# Substitutions at the interface of a nanobody and a thioredoxin domain-containing protein

Target, a thioredoxin domain-containing protein from Lachnospiraceae: MMYNDGESMRNDGESMRIEVKQYGSETCAPCVAIRRKLEEWQRAHPTVKYSYLPIEVHQEEAAQKGILSVPTVIAEIDGTEVARESGYFSLDKMLARLERYMKMAGETEL

Starting binder, a 119-residue nanobody (VHH): QWQLVESGGGLVQAGGSLRLSCTASGFILSDYGNGWYRQTAGNEREWVAFIDEDGDTYYADSVKGRFTISRDNAKNTVYLQMNSLKPEDTAVYYCAAHTKYSSPDPDYWGQGTPVTVSS

Predicted starting complex, target first:
């Protein structure tokens, strides 16, 4: 990927980098549920990078990002945060919104 | 008001089975995530099984393949079928509801039902 002045310019051979980060804990049953659903979703979207980040060992990163509770899911496109949900949210709605961004970027490339 | 009432605990020999029940009053269980937790002496409560609003089920590694969580929406009841019980399964078992996903902890708890597994 080539970068210009903070905006990503994609050449013909590169796709946008999509990353979904989940902050959670194994002592948090809802976190385990969301993790399984995201892992299943990611398998259907193999170009998306999914990372599970245990809050217990990522405390500095969580603090810097203002993460106050688990589960928290953050979506990034080319390093830029485009969505964040925690607590009372619909995972399906968040993922549908991300899928729309992915489709729009593909249509732009065509 | 909102209550969770467990039943089905008791004394059982290793290798045996028990079925725990938890009935809710004042709210609909299937609107929320439901879990079974257990607590041994000197330790914090730990989740062992969870069923979400969609009916998907999740288990702690220590009980996978032996315990099954299920829900009967018509009876507003969640169950824990415990098979192949081991002495280390001895604990007080709690039914719990997760009504706020922003918190890792349940909002509502039953009073607990003791399970003793003798060797």

The site comprised a target helix bearing A29, P30, V32, A33, R36 and K37, together with loops around C28, I55, V70 and Y88. The binder's framework residue W47 and its CDR2 lay against the helix, while CDR3 reached target P30 and the loops. Numbering is sequential along each chain, not by an antibody scheme, and residues below are the binder's unless assigned to the target.

All structures and outcomes were computational predictions, not measurements. Each mutant was built from and compared with the baseline, the best design up to that point.

## The target helix and the Y88 loop

The first mutant carried Y to D at position 58 and S to E at position 102. Y58 had rested on target V32, A33 and R36, while S102 had grazed the loops. Predicted affinity fell sharply, and no reliable binding pose emerged. Trading an aromatic ring for a short, charged group may have been costly, although the two substitutions were not separated.

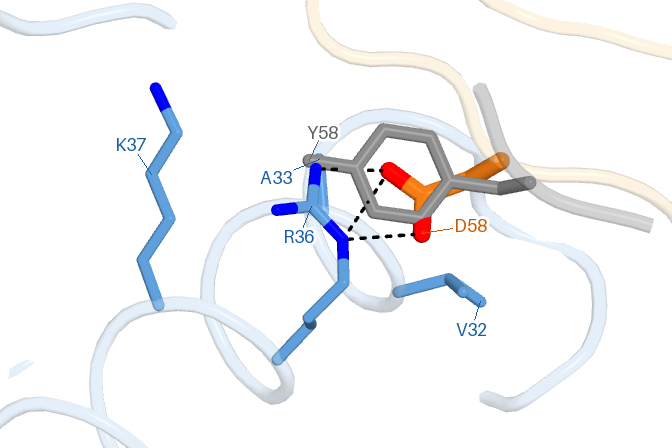
Y to D at position 58 beside target V32, A33, R36 and K37, with the old side chain gray, the new one orange and target residues blue. Each close-up shows one of several predicted models, with close polar atoms joined by dashes; only those that persist from model to model count as bonds in the text.

The next mutant combined H to F at position 98 with S to G at position 103, both in CDR3. H98 had lain against target P30, and S103 had brushed target V70. The prediction improved, and this mutant became the baseline. F98 kept the proline contact, and G103 lightly met target S69, V70, P71 and G87. A less polar ring may have suited the proline, or glycine may have eased the loop's fit.

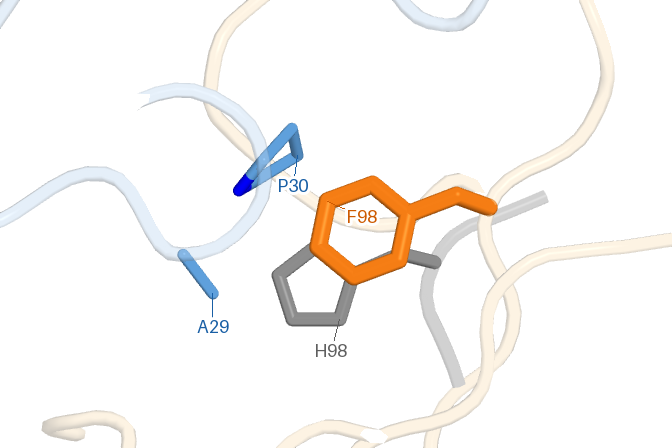
H to F at position 98, with target A29 and P30.

In CDR2, E to M at position 53 accompanied T to W at position 57. E53 had leaned on target Y88, and T57 had made a backbone hydrogen bond to target R36. The pair seemed inconsequential for predicted binding and was not retained. M53 met target Y88, F89 and S90, and hydrogen bonds formed with that loop. However, W57 found no steady partner, and W47 and Y58 lost contacts, so gains and losses may have cancelled.

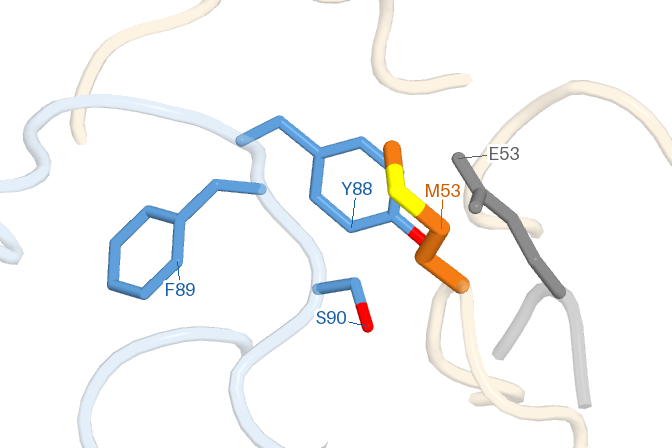
E to M at position 53, with target Y88, F89 and S90 and the old binder overlaid on the new pose.

D to V at position 52 was paired with G to F at position 103. D52 had formed a salt bridge with target K37, and G103 had skimmed the loops. Computed binding strength was far below the baseline's. The pose shifted: V52 met target Y88 and F89, F103 lay on target P30, P71, G87 and Y88, and W47 lost its hold on target E26, T27 and V32. Either lost charge or added bulk could have displaced the binder.

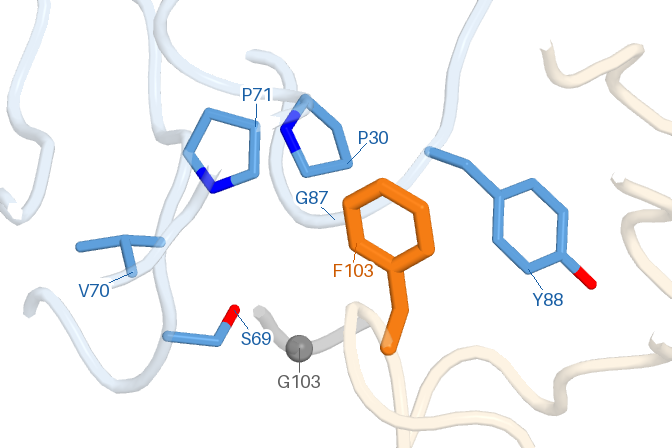
G to F at position 103, with target P30, P71, G87 and Y88.

Another mutant carried G to R at position 33, in CDR1, and D to N at position 54. G33 had just reached target Y88, while D54 had paired with target K37 near the like-charged target D92. Predicted affinity held steady, and the baseline stood. R33 rested on target Y88 and hydrogen-bonded to the target F89 backbone, while N54 gave up the salt bridge. New contacts and reduced repulsion may have offset that loss and reduced packing by E53 and Y58.

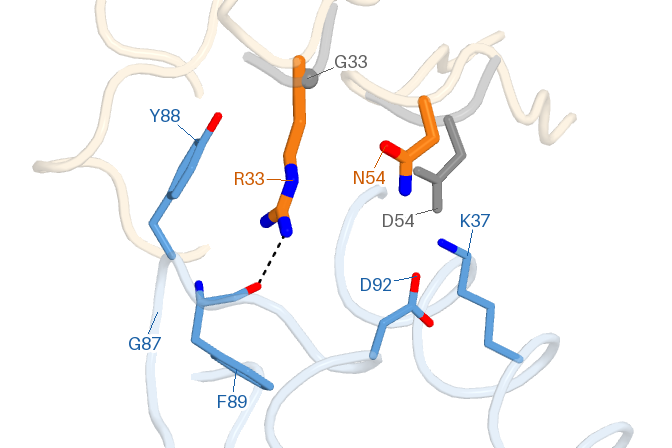
G to R at position 33 and D to N at position 54, with target K37, Y88, F89 and D92.

## CDR3 and the surface around target C28 and V70

E to T at position 53 came with P to W at position 104. E53 had contacted target Y88, and P104 had sat on target C28 and V70. The mutant ranked higher in predicted binding and became the baseline. T53 only brushed target Y88, but W104 spread across target S25, T27, C28, I55 and V70, with a hydrogen bond between its backbone and the valine's. The broad indole plausibly covered surface beyond proline's reach, though its effect was not isolated.

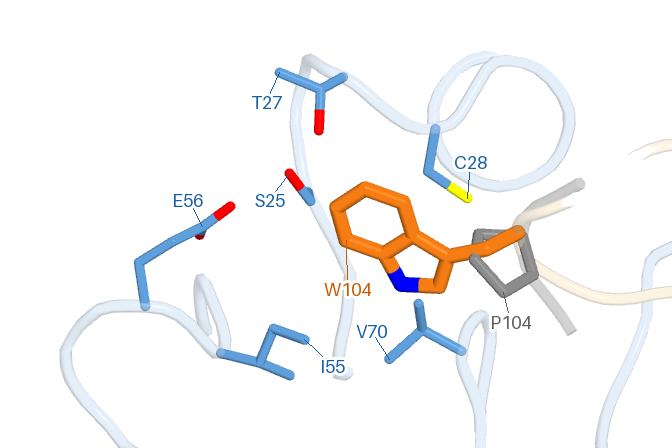
P to W at position 104, with target S25, T27, C28, I55 and V70.

The next substitutions were K to G at position 100 and G to S at position 103. K100 had grazed target F89, and G103 target P30, V70 and P71. Together they seemed unfavorable to modelled binding. S103 hydrogen-bonded to the target V70 backbone and met target G87, while W104 left target T27. Even a small side chain at 103 may have disturbed the neighboring tryptophan.

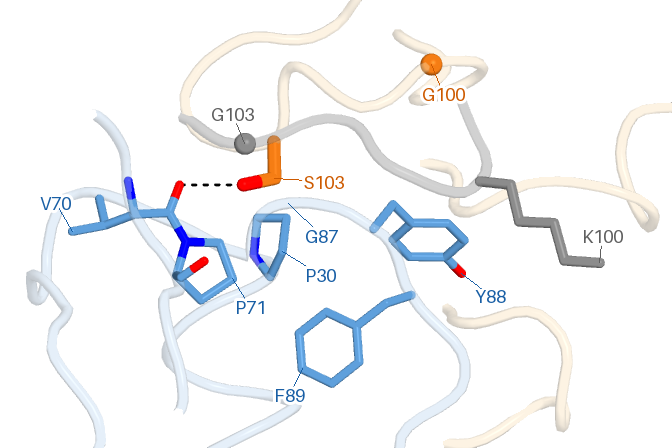
G to S at position 103 and K to G at position 100, with target V70, G87, Y88 and F89.

Y to V at position 58 was combined with W to N at position 104. Y58 had covered target V32, A33 and R36, and W104 the patch around target C28. Predicted binding was weaker than the baseline's. V58 kept the same partners, whereas N104 kept the backbone hydrogen bond but packed only against target C28. Both smaller side chains probably buried less surface.

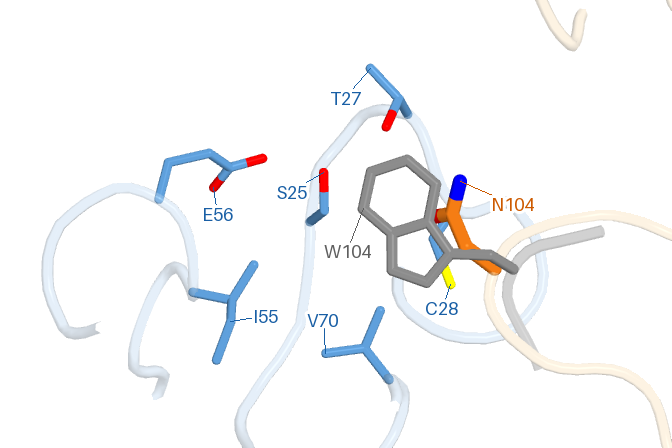
W to N at position 104, with target S25, T27, C28, I55 and V70.

## Helix-facing residues and the CDR3 loop

F to V at position 50 accompanied S to N at position 102. F50 had lain over target A29 and A33, and S102 had brushed target G87. Expected affinity dropped steeply, and the binder could not be placed with confidence. Valine may have been too short to reach the small alanines of the helix.

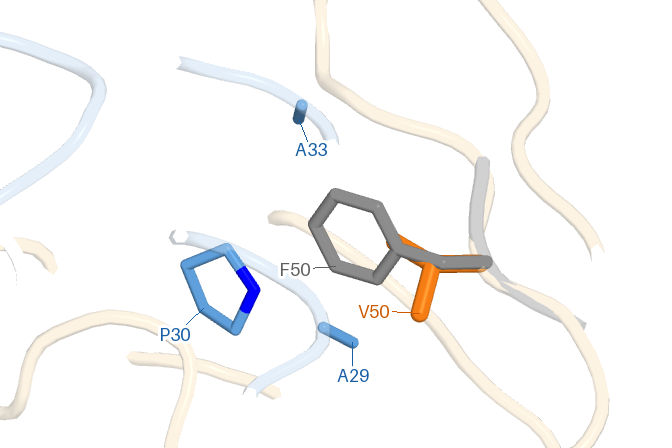
F to V at position 50, overlaid on the earlier pose, with target A29, P30 and A33.

G to D at position 33 was tested with Y to I at position 101. Neither old residue had a steady target contact in this baseline. The prediction was far worse, with no dependable pose. The contacts did not explain the result, though altered loop shape was one possibility.

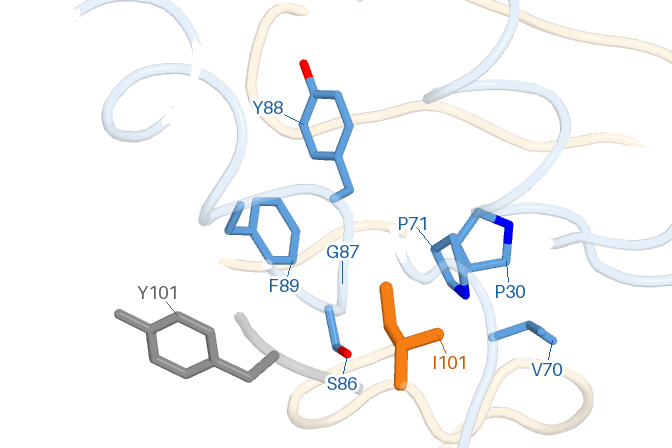
Y to I at position 101, overlaid on the earlier pose, with target P30, V70, G87 and Y88.

In CDR2, D to G at position 56 was joined by T to N at position 57. D56 had formed a salt bridge with target K37, and T57 a backbone hydrogen bond to target R36. The pair appeared strongly unfavorable to predicted binding. N57 preserved the hydrogen bond, but G56 had no stable contact, making the lost charge pair the likelier cause.

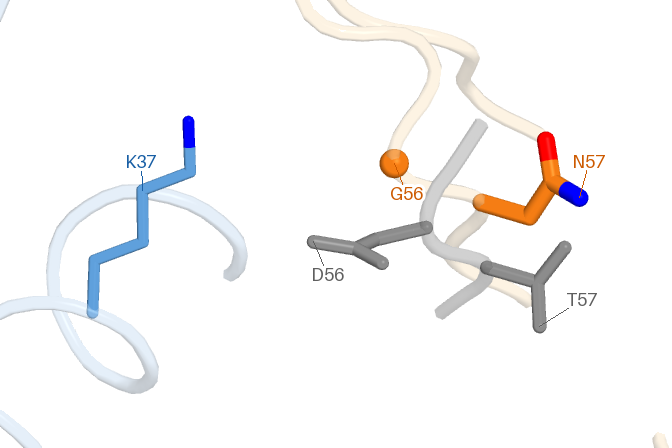
T to N at position 57 and D to G at position 56, with target K37.

In CDR3, G to T at position 103 came with W to L at position 104. G103 had skimmed target P30, V70 and P71, beside W104 on its broad patch. Modelled binding strength was below the baseline's. T103 made only light contact, and L104 reached just target C28 and V70, without the backbone hydrogen bond. Like asparagine, leucine probably covered too little of the patch.

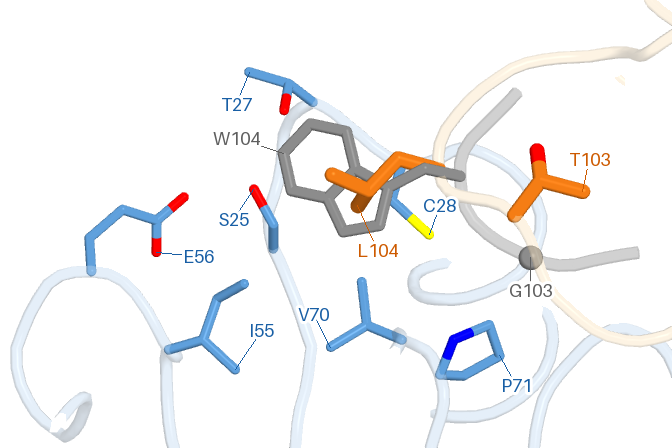
W to L at position 104 and G to T at position 103, with target C28, I55, V70 and P71.

T to M at position 99 and Y to V at position 101 replaced residues without steady target contacts. Predicted affinity fell by a large margin. V101 gained a backbone hydrogen bond with target G87, while W104 lost its packing on target T27 and its bond to target V70. Valine, like isoleucine, branches close to the backbone and may have constrained the loop unfavorably.

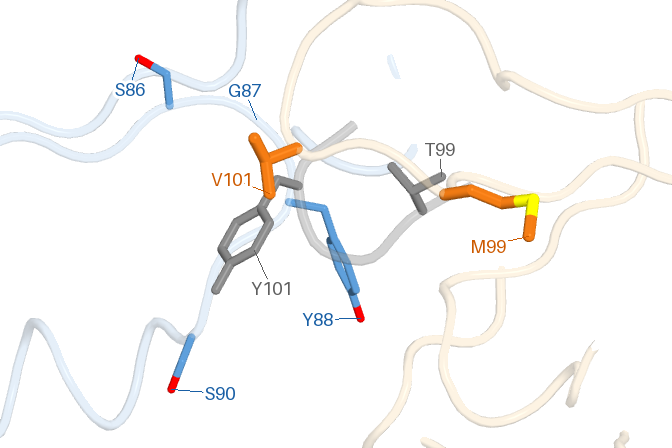
Y to V at position 101 and T to M at position 99, with target S86, G87, Y88 and S90.

T to M at position 99 was then paired with F to M at position 98. Of the old residues, only F98 had a steady partner, target P30. Computed binding declined. M98 still met the proline and M99 reached target Y88, but W104 lost its backbone hydrogen bond. A flexible chain may have fitted the proline less well than a ring, or M99 may have burdened both mutants that carried it.

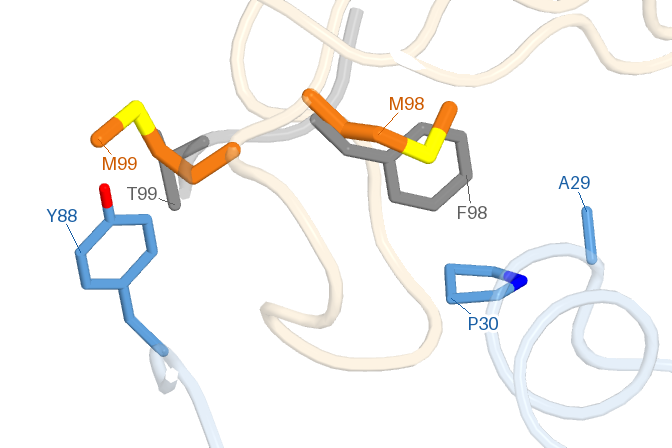
F to M at position 98 and T to M at position 99, with target A29, P30 and Y88.

Y to F at position 58 accompanied Y to G at position 101. Y58 had rested on target V32, A33 and R36, and Y101 had lacked a stable partner. The combination seemed detrimental to predicted binding. F58 kept the helix contacts, G101 formed a backbone hydrogen bond with target Y88, and W104 left target T27. The missing hydroxyl at 58 may have mattered, but the contacts showed no role for it.

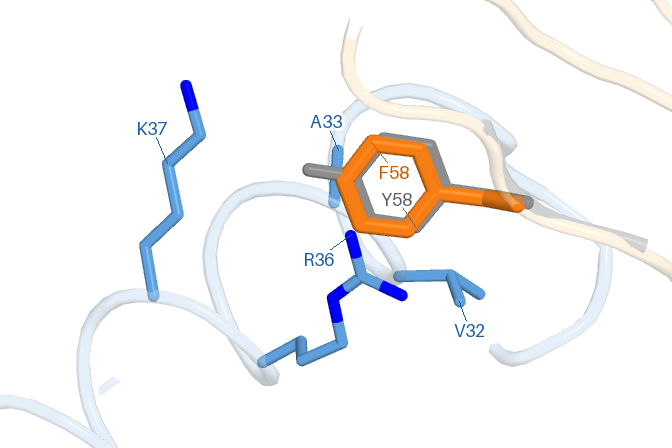
Y to F at position 58, with target V32, A33, R36 and K37.

## Around target K37 and Y88

D to E at position 54 was combined with D to R at position 56. Both aspartates had formed salt bridges with target K37. Predicted binding was far weaker than the baseline's, and no reliable pose was found. Glutamate preserved the charge at 54, so placing arginine beside the target lysine was the more probable cause.

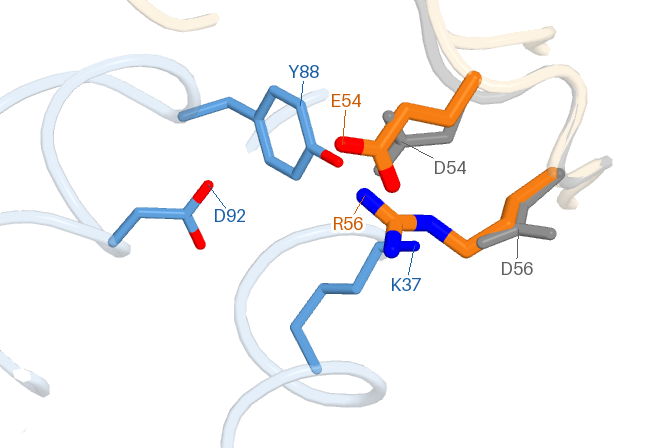
D to R at position 56 and D to E at position 54, overlaid on the earlier pose, with target K37, Y88 and D92.

K to Y at position 100 came with D to E at position 105. K100 had grazed target F89, and D105 had made no lasting contact. Expected affinity fell. Y100 only brushed target Y88, E105 remained without a partner, and W104 lost its packing on target T27. The effect may have been indirect, through the shape of CDR3.

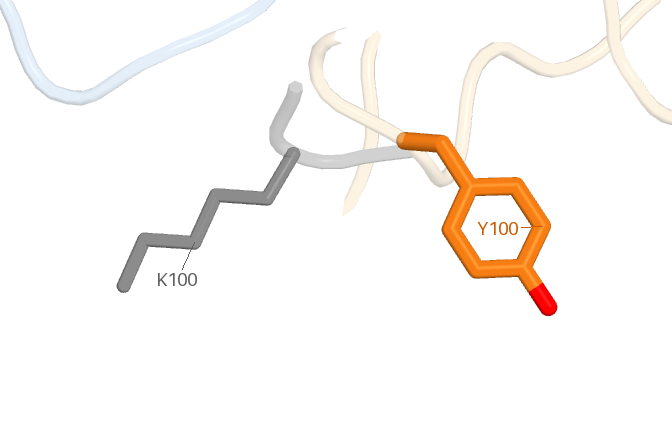
K to Y at position 100, with the old binder overlaid on the new pose and no target residue near enough to draw.

T to G at position 99 was paired with Y to G at position 101, where neither old residue had steadily touched the target. Predicted binding improved, and both substitutions were kept. G99 lightly met target Y88, and G101 again hydrogen-bonded to its backbone, although W104 lost its backbone bond to target V70. Added flexibility may have let CDR3 settle against the target loop. Because G101 had fared worse alongside F58, any benefit appeared to depend on context.

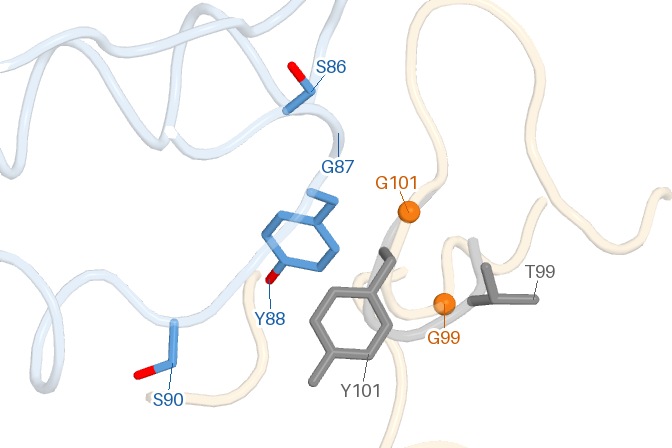
Y to G at position 101 and T to G at position 99, with target S86, G87, Y88 and S90.

## The interface as a whole

That mutant was the best overall, with a confidently modelled interface and far better predicted binding than the start. It carried T53, F98, G99, G101, G103 and W104.

Final binder: QWQLVESGGGLVQAGGSLRLSCTASGFILSDYGNGWYRQTAGNEREWVAFIDTDGDTYYADSVKGRFTISRDNAKNTVYLQMNSLKPEDTAVYYCAAFGKGSGWDPDYWGQGTPVTVSS

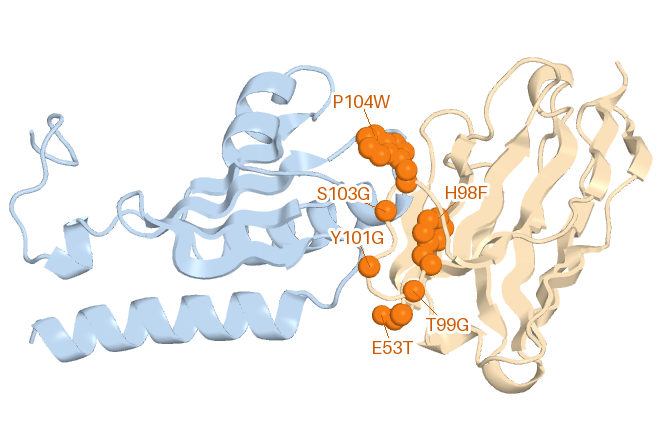
The final complex, with the target pale blue, the binder pale orange and side chains that differ from the start as orange spheres.

Along the target helix, the predictions favored aromatic side chains: W47 on target T27, A29 and V32, F50 on target A29 and A33, Y58 on target V32, A33 and R36, and F98 on target P30. They also favored aspartates at 52, 54 and 56 around target K37, although loss of the charge at 54 was tolerated alongside R33.

At the target loops, they favored a large tryptophan at 104, covering target S25, C28, I55 and V70 and hydrogen-bonding to target T27, with glycines at 99, 101 and 103. In that arrangement, target Y88 lay against F50 and F98 and was held by backbone hydrogen bonds with T53, G101 and S102.

Because substitutions came in pairs, these single-position preferences remained inferences. The predictions argued against smaller side chains at 50, 58 and 104, loss or reversal of the negative charge at 52 or 56, valine or isoleucine at 101, and added bulk at 103.